Scientist: The binder covers a stretch of strands, helices and loops on NADH-quinone oxidoreductase subunit C from bacteria, a surface of hydrophobic patches bordered by charges.

The target sequence is MTLEDIFKKLKEKFQDGVLELKIPDEKYKGDAFIMIDAKKNHAVLKYLKEEASLLFDNLLCISGVDYKDYFSVVYHLHSYTHLHKVVIKVHLQERENPKLDSAFDLWKGANWLEREIFDILGIHFSNHPDLRRILLPDDWEGYPLRKDYKTQETWHGIKVGM

The starting 84-residue minibinder is SNYLKFLKILKIIFRFRIKALPDDESIRKKQLKILRAAYRKFKAEIKKVLEEGGDSEEADELAQRLIQEFIRDSIALLKEAANQ

How do they meet?

Colleague: Binder helix 1 lies along the target's loops around Leu135, Trp140 and Leu145. Helix 3 crosses the strand bearing Ser63 to Asp66 and reaches Trp112. All structures and outcomes here are computed, not measured.

Scientist: The first candidate is Glu61Leu + Arg65Gln, in helix 3. Glu61 pairs with the target's Lys89, hydrogen-bonds to Tyr67 and touches Val65, while Arg65 pairs with Asp31 and bonds to His76. What happens?

Colleague: It is predicted to impair binding greatly. Leu61 keeps only a contact with Tyr67, and Gln65 finds no lasting partner. Neutral side chains cannot form those salt bridges, which probably explains the loss.

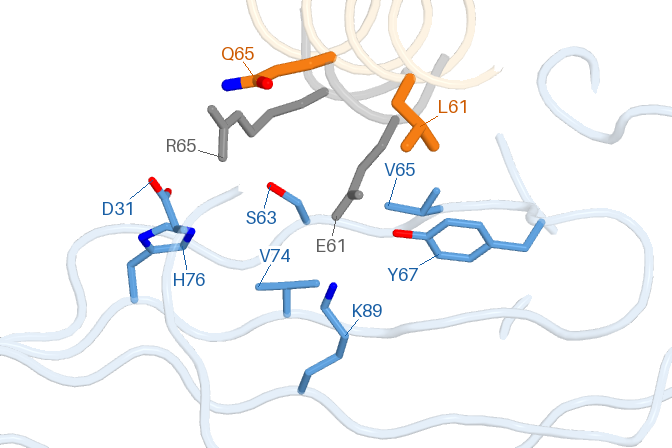
Glu61Leu + Arg65Gln near the target's Asp31, Tyr67 and Lys89, with old side chains gray, new ones orange and target residues blue. Each close-up shows one of several predicted models, with close polar atoms joined by dashes; the text goes by what most predictions agree on, which may be fewer bonds.

Scientist: From the start again, what about Lys8Leu + Ile12Ser + Arg15Val in helix 1? Lys8 rests on the target's Thr151, Ile12 on Trp140, and Arg15 grazes the tail.

Colleague: Predicted binding is impaired. Ser12 reaches Met162 and the Gly161 backbone but leaves Trp140, while Leu8 and Val15 contribute little. The tryptophan may need a hydrophobic neighbor.

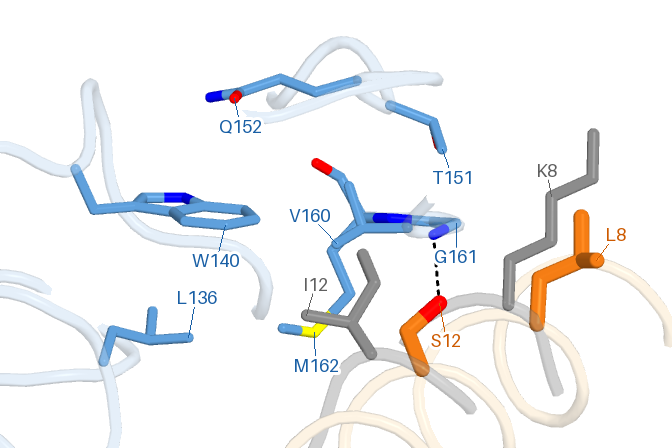
Ile12Ser + Lys8Leu near the target's Trp140, Thr151 and Gly161.

Scientist: Consider Phe16Asn + Glu57Ala + Gln68His. Phe16 sits among the target's Leu136, Pro137, Trp140, Trp155 and Val160, and Glu57 touches Tyr67. Gln68 bonds to the Gly64 backbone beside Ser63, Ile120 and Leu145.

Colleague: The prediction is a large impairment. Ala57 still touches Tyr67, but Asn16 abandons the hydrophobic cluster and His68 trades Gly64 for Glu116. Either change could be responsible.

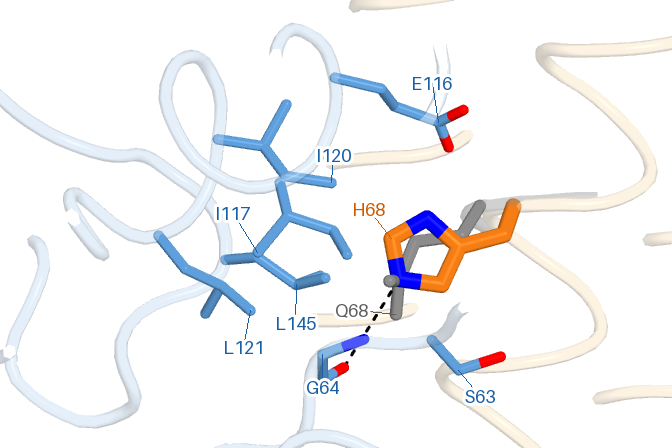
Gln68His near the target's Ser63, Gly64 and Glu116.

Scientist: And Lys19Trp + Arg65Lys + Gln68Tyr? Lys19 only brushes the target's Trp155 and Ile158, while Arg65 holds Asp31 and His76, and Gln68 holds Gly64.

Colleague: These are predicted to impair binding, although Lys65 keeps the salt bridge and Tyr68 the backbone bond. Trp19 finds no partner, the His76 bond goes, and binder residues Phe6, Ile13 and Ile67 lose their leucine contacts. Tyrosine's bulk may unsettle the fit.

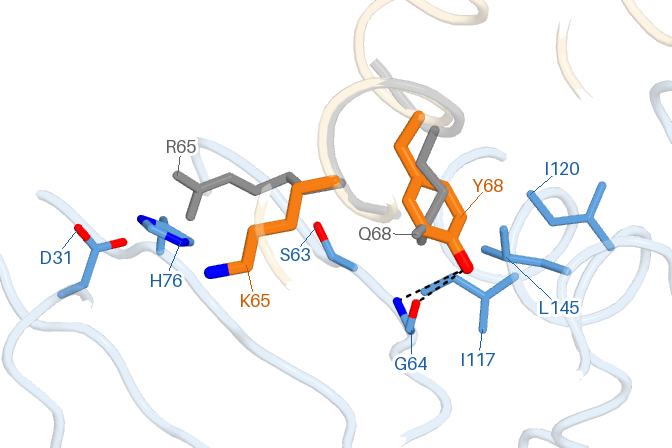
Gln68Tyr + Arg65Lys near the target's Asp31, Gly64 and His76.

Scientist: Next is Phe6Lys + Glu61Pro + Arg72Leu. Phe6 leans on the target's Leu145, Glu61 engages Tyr67 and Lys89, and Arg72 touches Leu113.

Colleague: Binding is predicted to be severely impaired, and the model cannot place the binder reliably. Proline may disrupt helix 3 as well as remove a charge, but there are no trustworthy contacts to check.

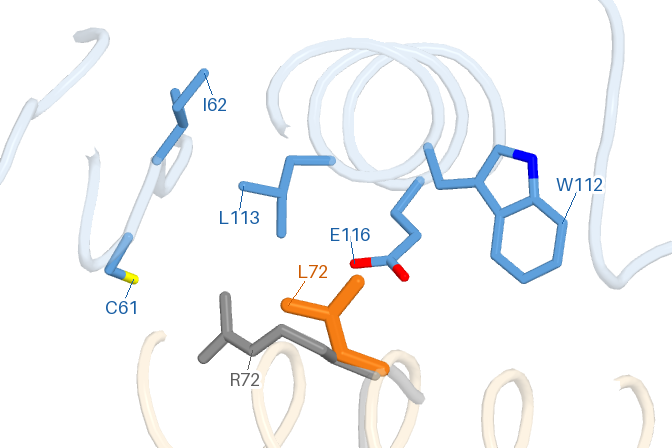
Arg72Leu near the target's Leu113 and Glu116, with the variant laid onto the earlier design's pose.

Scientist: What about Lys5Arg + Ile18Arg + Arg40Lys? None of the old residues, in helices 1 and 2, touches the target consistently.

Colleague: This is predicted to improve binding and becomes the running best. Arg5 hydrogen-bonds to the target backbone at Leu145 and Arg146 and lies against Lys147, despite their like charges. Its guanidinium group suits backbone carbonyls, a plausible reason for the gain. Arg18 and Lys40 make no lasting contact, though their share cannot be separated.

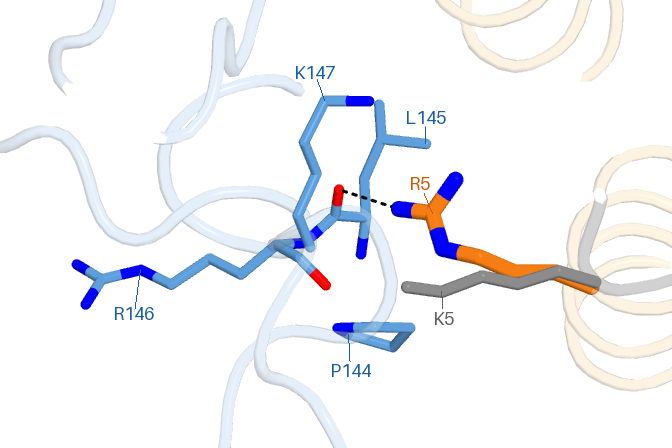
Lys5Arg beside the target's Leu145, Arg146 and Lys147.

Scientist: With those three carried forward, take Arg5Tyr + Phe16Met + Arg17Tyr. Arg5 holds that backbone, Phe16 fills the cluster around the target's Pro137, and Arg17 touches Leu135.

Colleague: In the prediction, they impair binding. Tyr5 keeps the backbone bonds but leaves Lys147, Met16 retains just Pro137 and Trp155, and Tyr17 stays on Leu135. Thinner packing may matter, but no single mutation can be blamed.

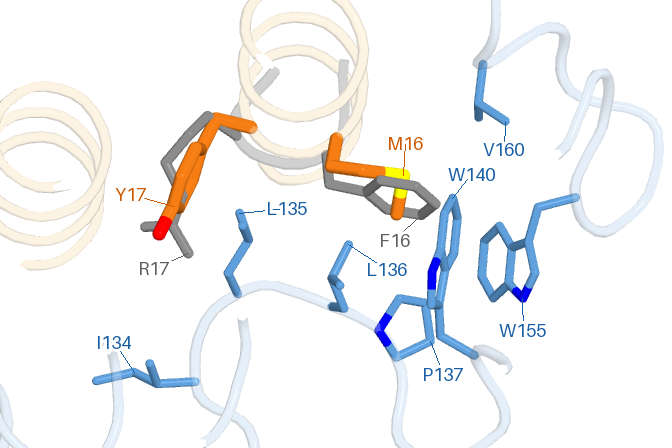
Phe16Met + Arg17Tyr near the target's Leu135, Pro137 and Trp155.

Scientist: How does Ile9Leu + Ile13Arg + Glu61Ile fare? Ile9 covers the target's Pro144 and Leu145, Ile13 meets Leu135, and Glu61 engages Tyr67 and Lys89.

Colleague: A large impairment is predicted, with no dependable binding arrangement. I suspect the charge introduced beside Leu135 and the one removed beside Lys89.

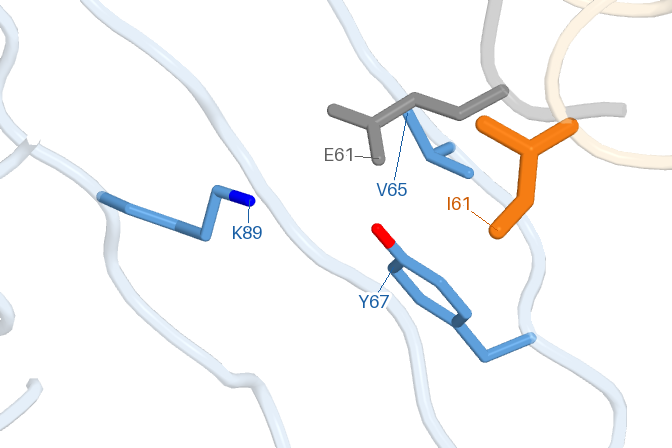
Glu61Ile near the target's Val65, Tyr67 and Lys89.

Scientist: Take Arg5Asn + Ile67Leu + Ile75Thr. Arg5 bonds to the target's loop backbone, Ile67 rests on Leu145, and Ile75 meets Trp112 and Ile134.

Colleague: This candidate is expected to impair binding sharply. Asn5 only grazes Arg146, Leu67 sits loosely by Ile120 and Leu145, and Thr75 keeps just Trp112. Asparagine is probably too short, and leucine's different branching may fit less well.

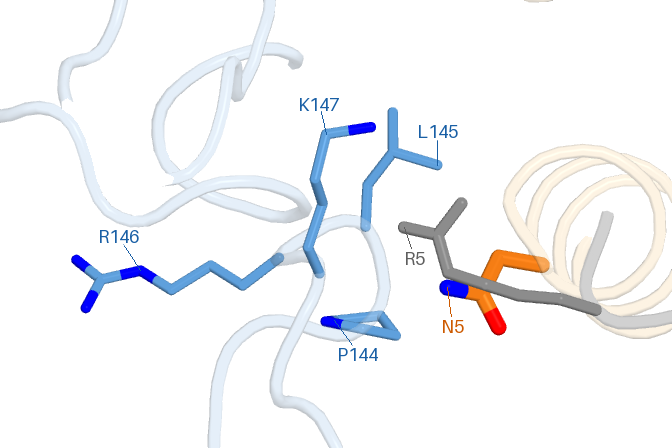
Arg5Asn near the target's Leu145, Arg146 and Lys147.

Scientist: Then there is Arg17Met + Gln68His + Arg72Tyr. Arg17 touches the target's Leu135, Gln68 bonds to Gly64, and Arg72, beside Leu113, forms a salt bridge with Glu116 in the running best.

Colleague: Predicted binding falls far below the running best. Met17 disengages, and both His68 and Tyr72 hydrogen-bond to Glu116. Those bonds apparently do not replace the backbone bond and salt bridge.

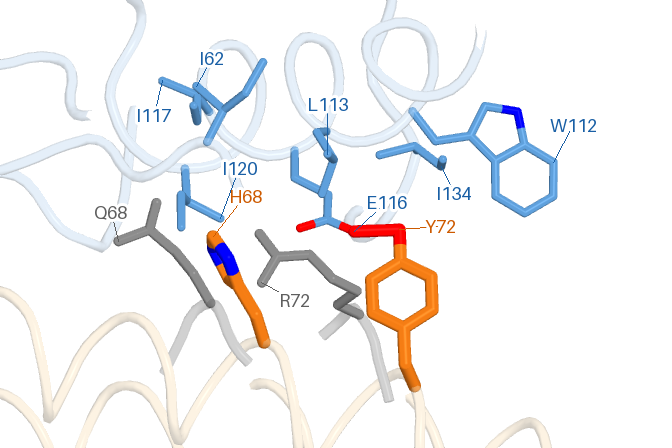
Gln68His + Arg72Tyr near the target's Leu113, Glu116 and Ile120.

Scientist: What of Arg5Tyr + Ile12Gln + Ile71Leu? Arg5 lies along the target's Leu145 to Lys147, Ile12 against Trp140, and Ile71 against Glu116, Ile120 and Leu135.

Colleague: They are predicted to impair binding substantially. Tyr5 keeps the loop contacts, but Gln12 merely skims Trp140 and Leu71 loses Glu116. The binder's Phe6, Ile9 and Ile13 also shed contacts, suggesting a looser helix 1.

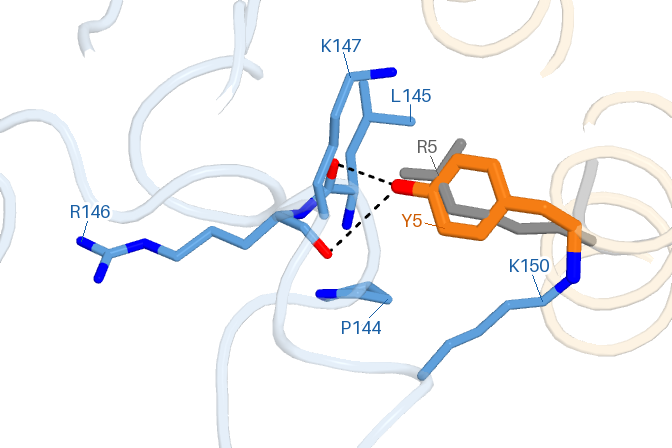
Arg5Tyr beside the target's Leu145, Arg146 and Lys147.

Scientist: And Arg15Asn + Arg65Leu + Gln68Ala? Arg15 now bonds to the target backbone at Lys159 and Val160, Arg65 pairs with Asp31, and Gln68 bonds to Gly64.

Colleague: The model has them impairing binding. Asn15 keeps the Val160 bond, Leu65 settles on Val65, and Ala68 hardly reaches the target. The binder's Glu61 also loses Lys89, so a weakened polar network is the likely cause.

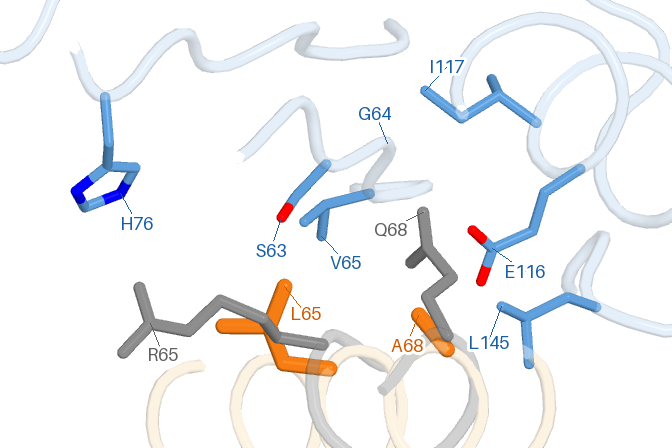
Gln68Ala + Arg65Leu near the target's Gly64, Val65 and Glu116.

Scientist: Consider Ile13Arg + Phe16Leu. Ile13 touches the target's Leu135, and Phe16 the neighboring cluster that includes Pro137 and Trp140.

Colleague: Here the predicted impairment is large, and the binder shifts. Arg13 bonds to the Leu135 backbone and touches Pro137, Leu16 moves to Ile158, and the binder's Arg5 loses its backbone bonds. A long, charged side chain at this hydrophobic patch may displace the helix.

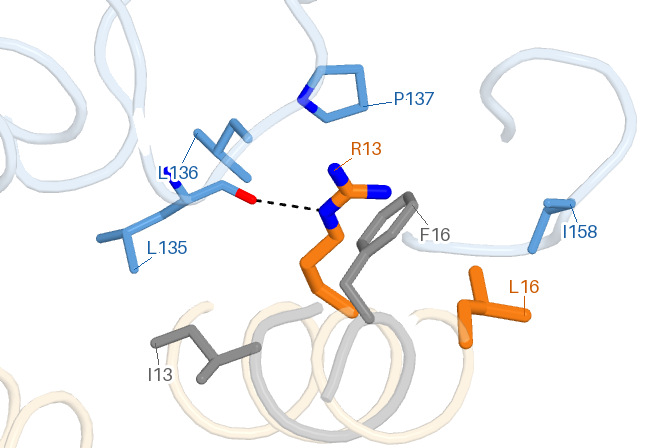
Phe16Leu + Ile13Arg near the target's Leu135, Pro137 and Ile158, with the old binder laid onto the new pose.

Scientist: What about Ile12Val + Glu57Asp? Ile12 meets the target's Trp140, and Glu57 meets Tyr67.

Colleague: The pair is predicted to impair binding. Val12 keeps Trp140 and adds Met162, but Asp57 leaves Tyr67 and the binder's Gln64 loses a contact with Asp66. Each side chain is a carbon shorter, which may loosen the fit.

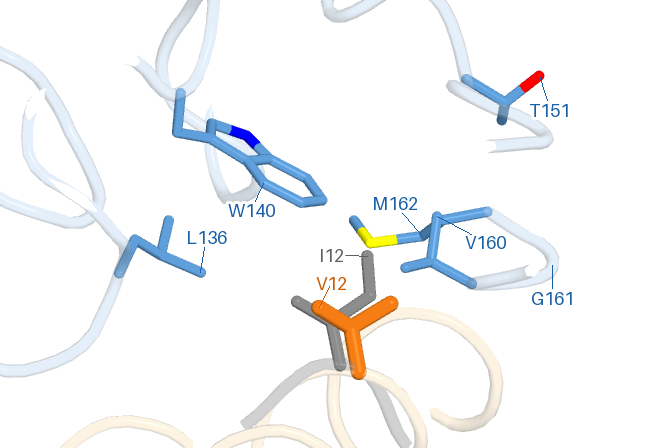
Ile12Val near the target's Trp140 and Met162.

Scientist: Next comes Glu58Gln + Ile71Gln + Arg72Tyr. Glu58 skims the target's loop from Lys27 to Gly30, Ile71 meets Glu116, Ile120 and Leu135, and Arg72 pairs with Glu116.

Colleague: Binding is expected to be greatly impaired. Gln58 gains Tyr28 and a bond to the Lys27 backbone, but Gln71 loses Ile120, and Tyr72 touches Glu116 without a salt bridge. The lost packing and charge pairing probably outweigh the additions.

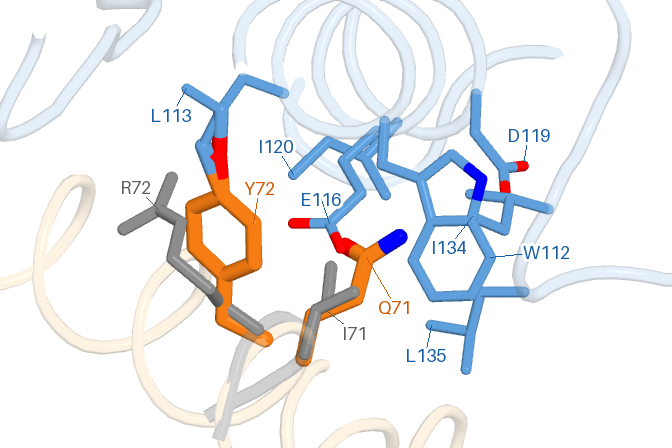
Ile71Gln + Arg72Tyr near the target's Glu116, Ile120 and Leu135.

Scientist: How about Phe6Asp + Arg17His? Phe6 lies against the target's Leu145, and Arg17 against Leu135.

Colleague: The computed effect is impaired binding. His17 stays on Leu135 and adds a backbone bond, but Asp6 scarcely meets Leu145, and the binder's Arg5 loses part of its hold. A carboxylate is presumably a poor cover for leucine.

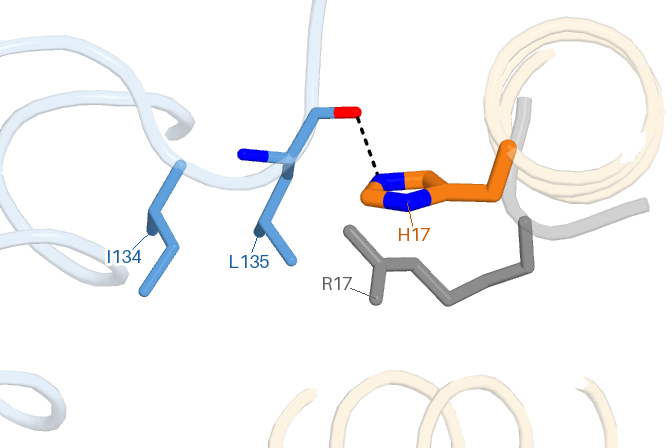
Arg17His beside the target's Ile134 and Leu135.

Scientist: And Phe16Met + Ile75Phe? Phe16 occupies the target's cluster around Pro137, while Ile75 touches Trp112 and Ile134.

Colleague: Together they are predicted to improve binding, giving a new running best. Met16 lies on Leu135, Leu136 and Pro137, Phe75 meets Trp112, and the binder's Arg65 regains its His76 bond. Aromatic packing on tryptophan may help, but the contacts give no clear explanation. Phe16Met also appeared in an impaired candidate, so its effect may depend on its companions.

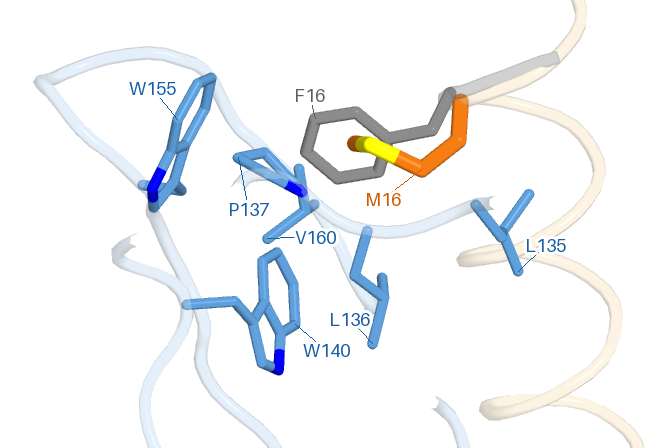
Phe16Met near the target's Leu135, Leu136 and Pro137.

Scientist: Keeping both, what does Ile9Tyr + Arg17Lys + Glu57Met do? Ile9 covers the target's Pro144 and Leu145, Arg17 now only brushes Leu135, and Glu57 touches Tyr67.

Colleague: It is predicted to impair binding heavily. Tyr9 keeps its partners and bonds to the Arg146 backbone, Lys17 meets Leu135, and Met57 stays on Tyr67. However, the binder's Arg5, Phe6 and Gln64 all lose contacts with Leu145, perhaps crowded out by the ring.

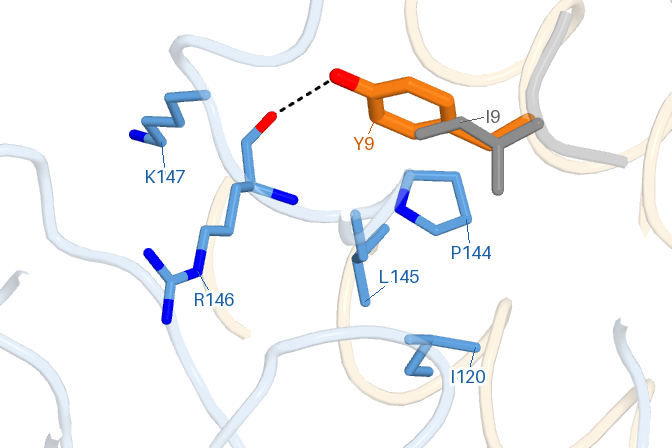
Ile9Tyr near the target's Pro144, Leu145 and Arg146.

Scientist: Which design is best overall?

Colleague: The one carrying Lys5Arg + Phe16Met + Ile18Arg + Arg40Lys + Ile75Phe. Its predicted binding is far better than the start's, and its interface is modelled with confidence.

Its sequence is SNYLRFLKILKIIFRMRRKALPDDESIRKKQLKILRAAYKKFKAEIKKVLEEGGDSEEADELAQRLIQEFIRDSFALLKEAANQ

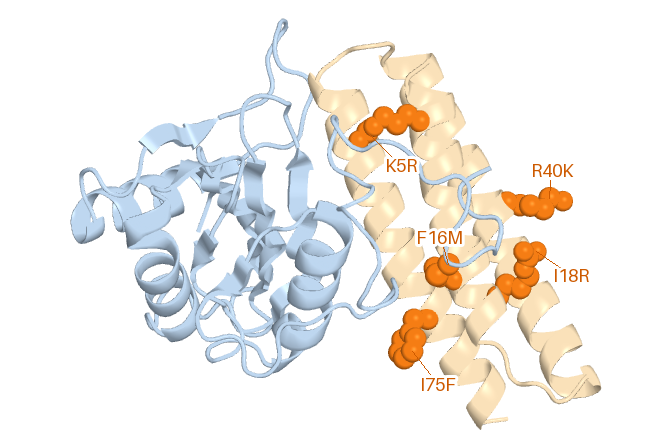
The whole final complex, with the target pale blue, the binder pale orange and side chains that differ from the start as orange spheres.

Scientist: So what does this target want from a binder?

Colleague: The predictions favor hydrophobic cover for its loops: binder Phe6, Ile9 and Ile67 around target Leu145, Ile12 on Trp140, and Ile13, Met16 and Ile71 around Leu135. They also favor Phe75 against Trp112 and Arg5 reaching the loop backbone.

Along helix 3, they favor specific polar partners: binder Glu61 for target Lys89 and Tyr67, Arg65 for Asp31 and His76, and Gln68 for the Gly64 backbone, with Arg72 near Leu113 and Glu116.

Since the mutations came in groups, each preference is an inference. Still, the predictions argue against removing those charges, replacing Gln68, putting polar side chains on the hydrophobic patches, or crowding Leu145. A new hydrogen bond seems to be worth little if it costs the surrounding packing.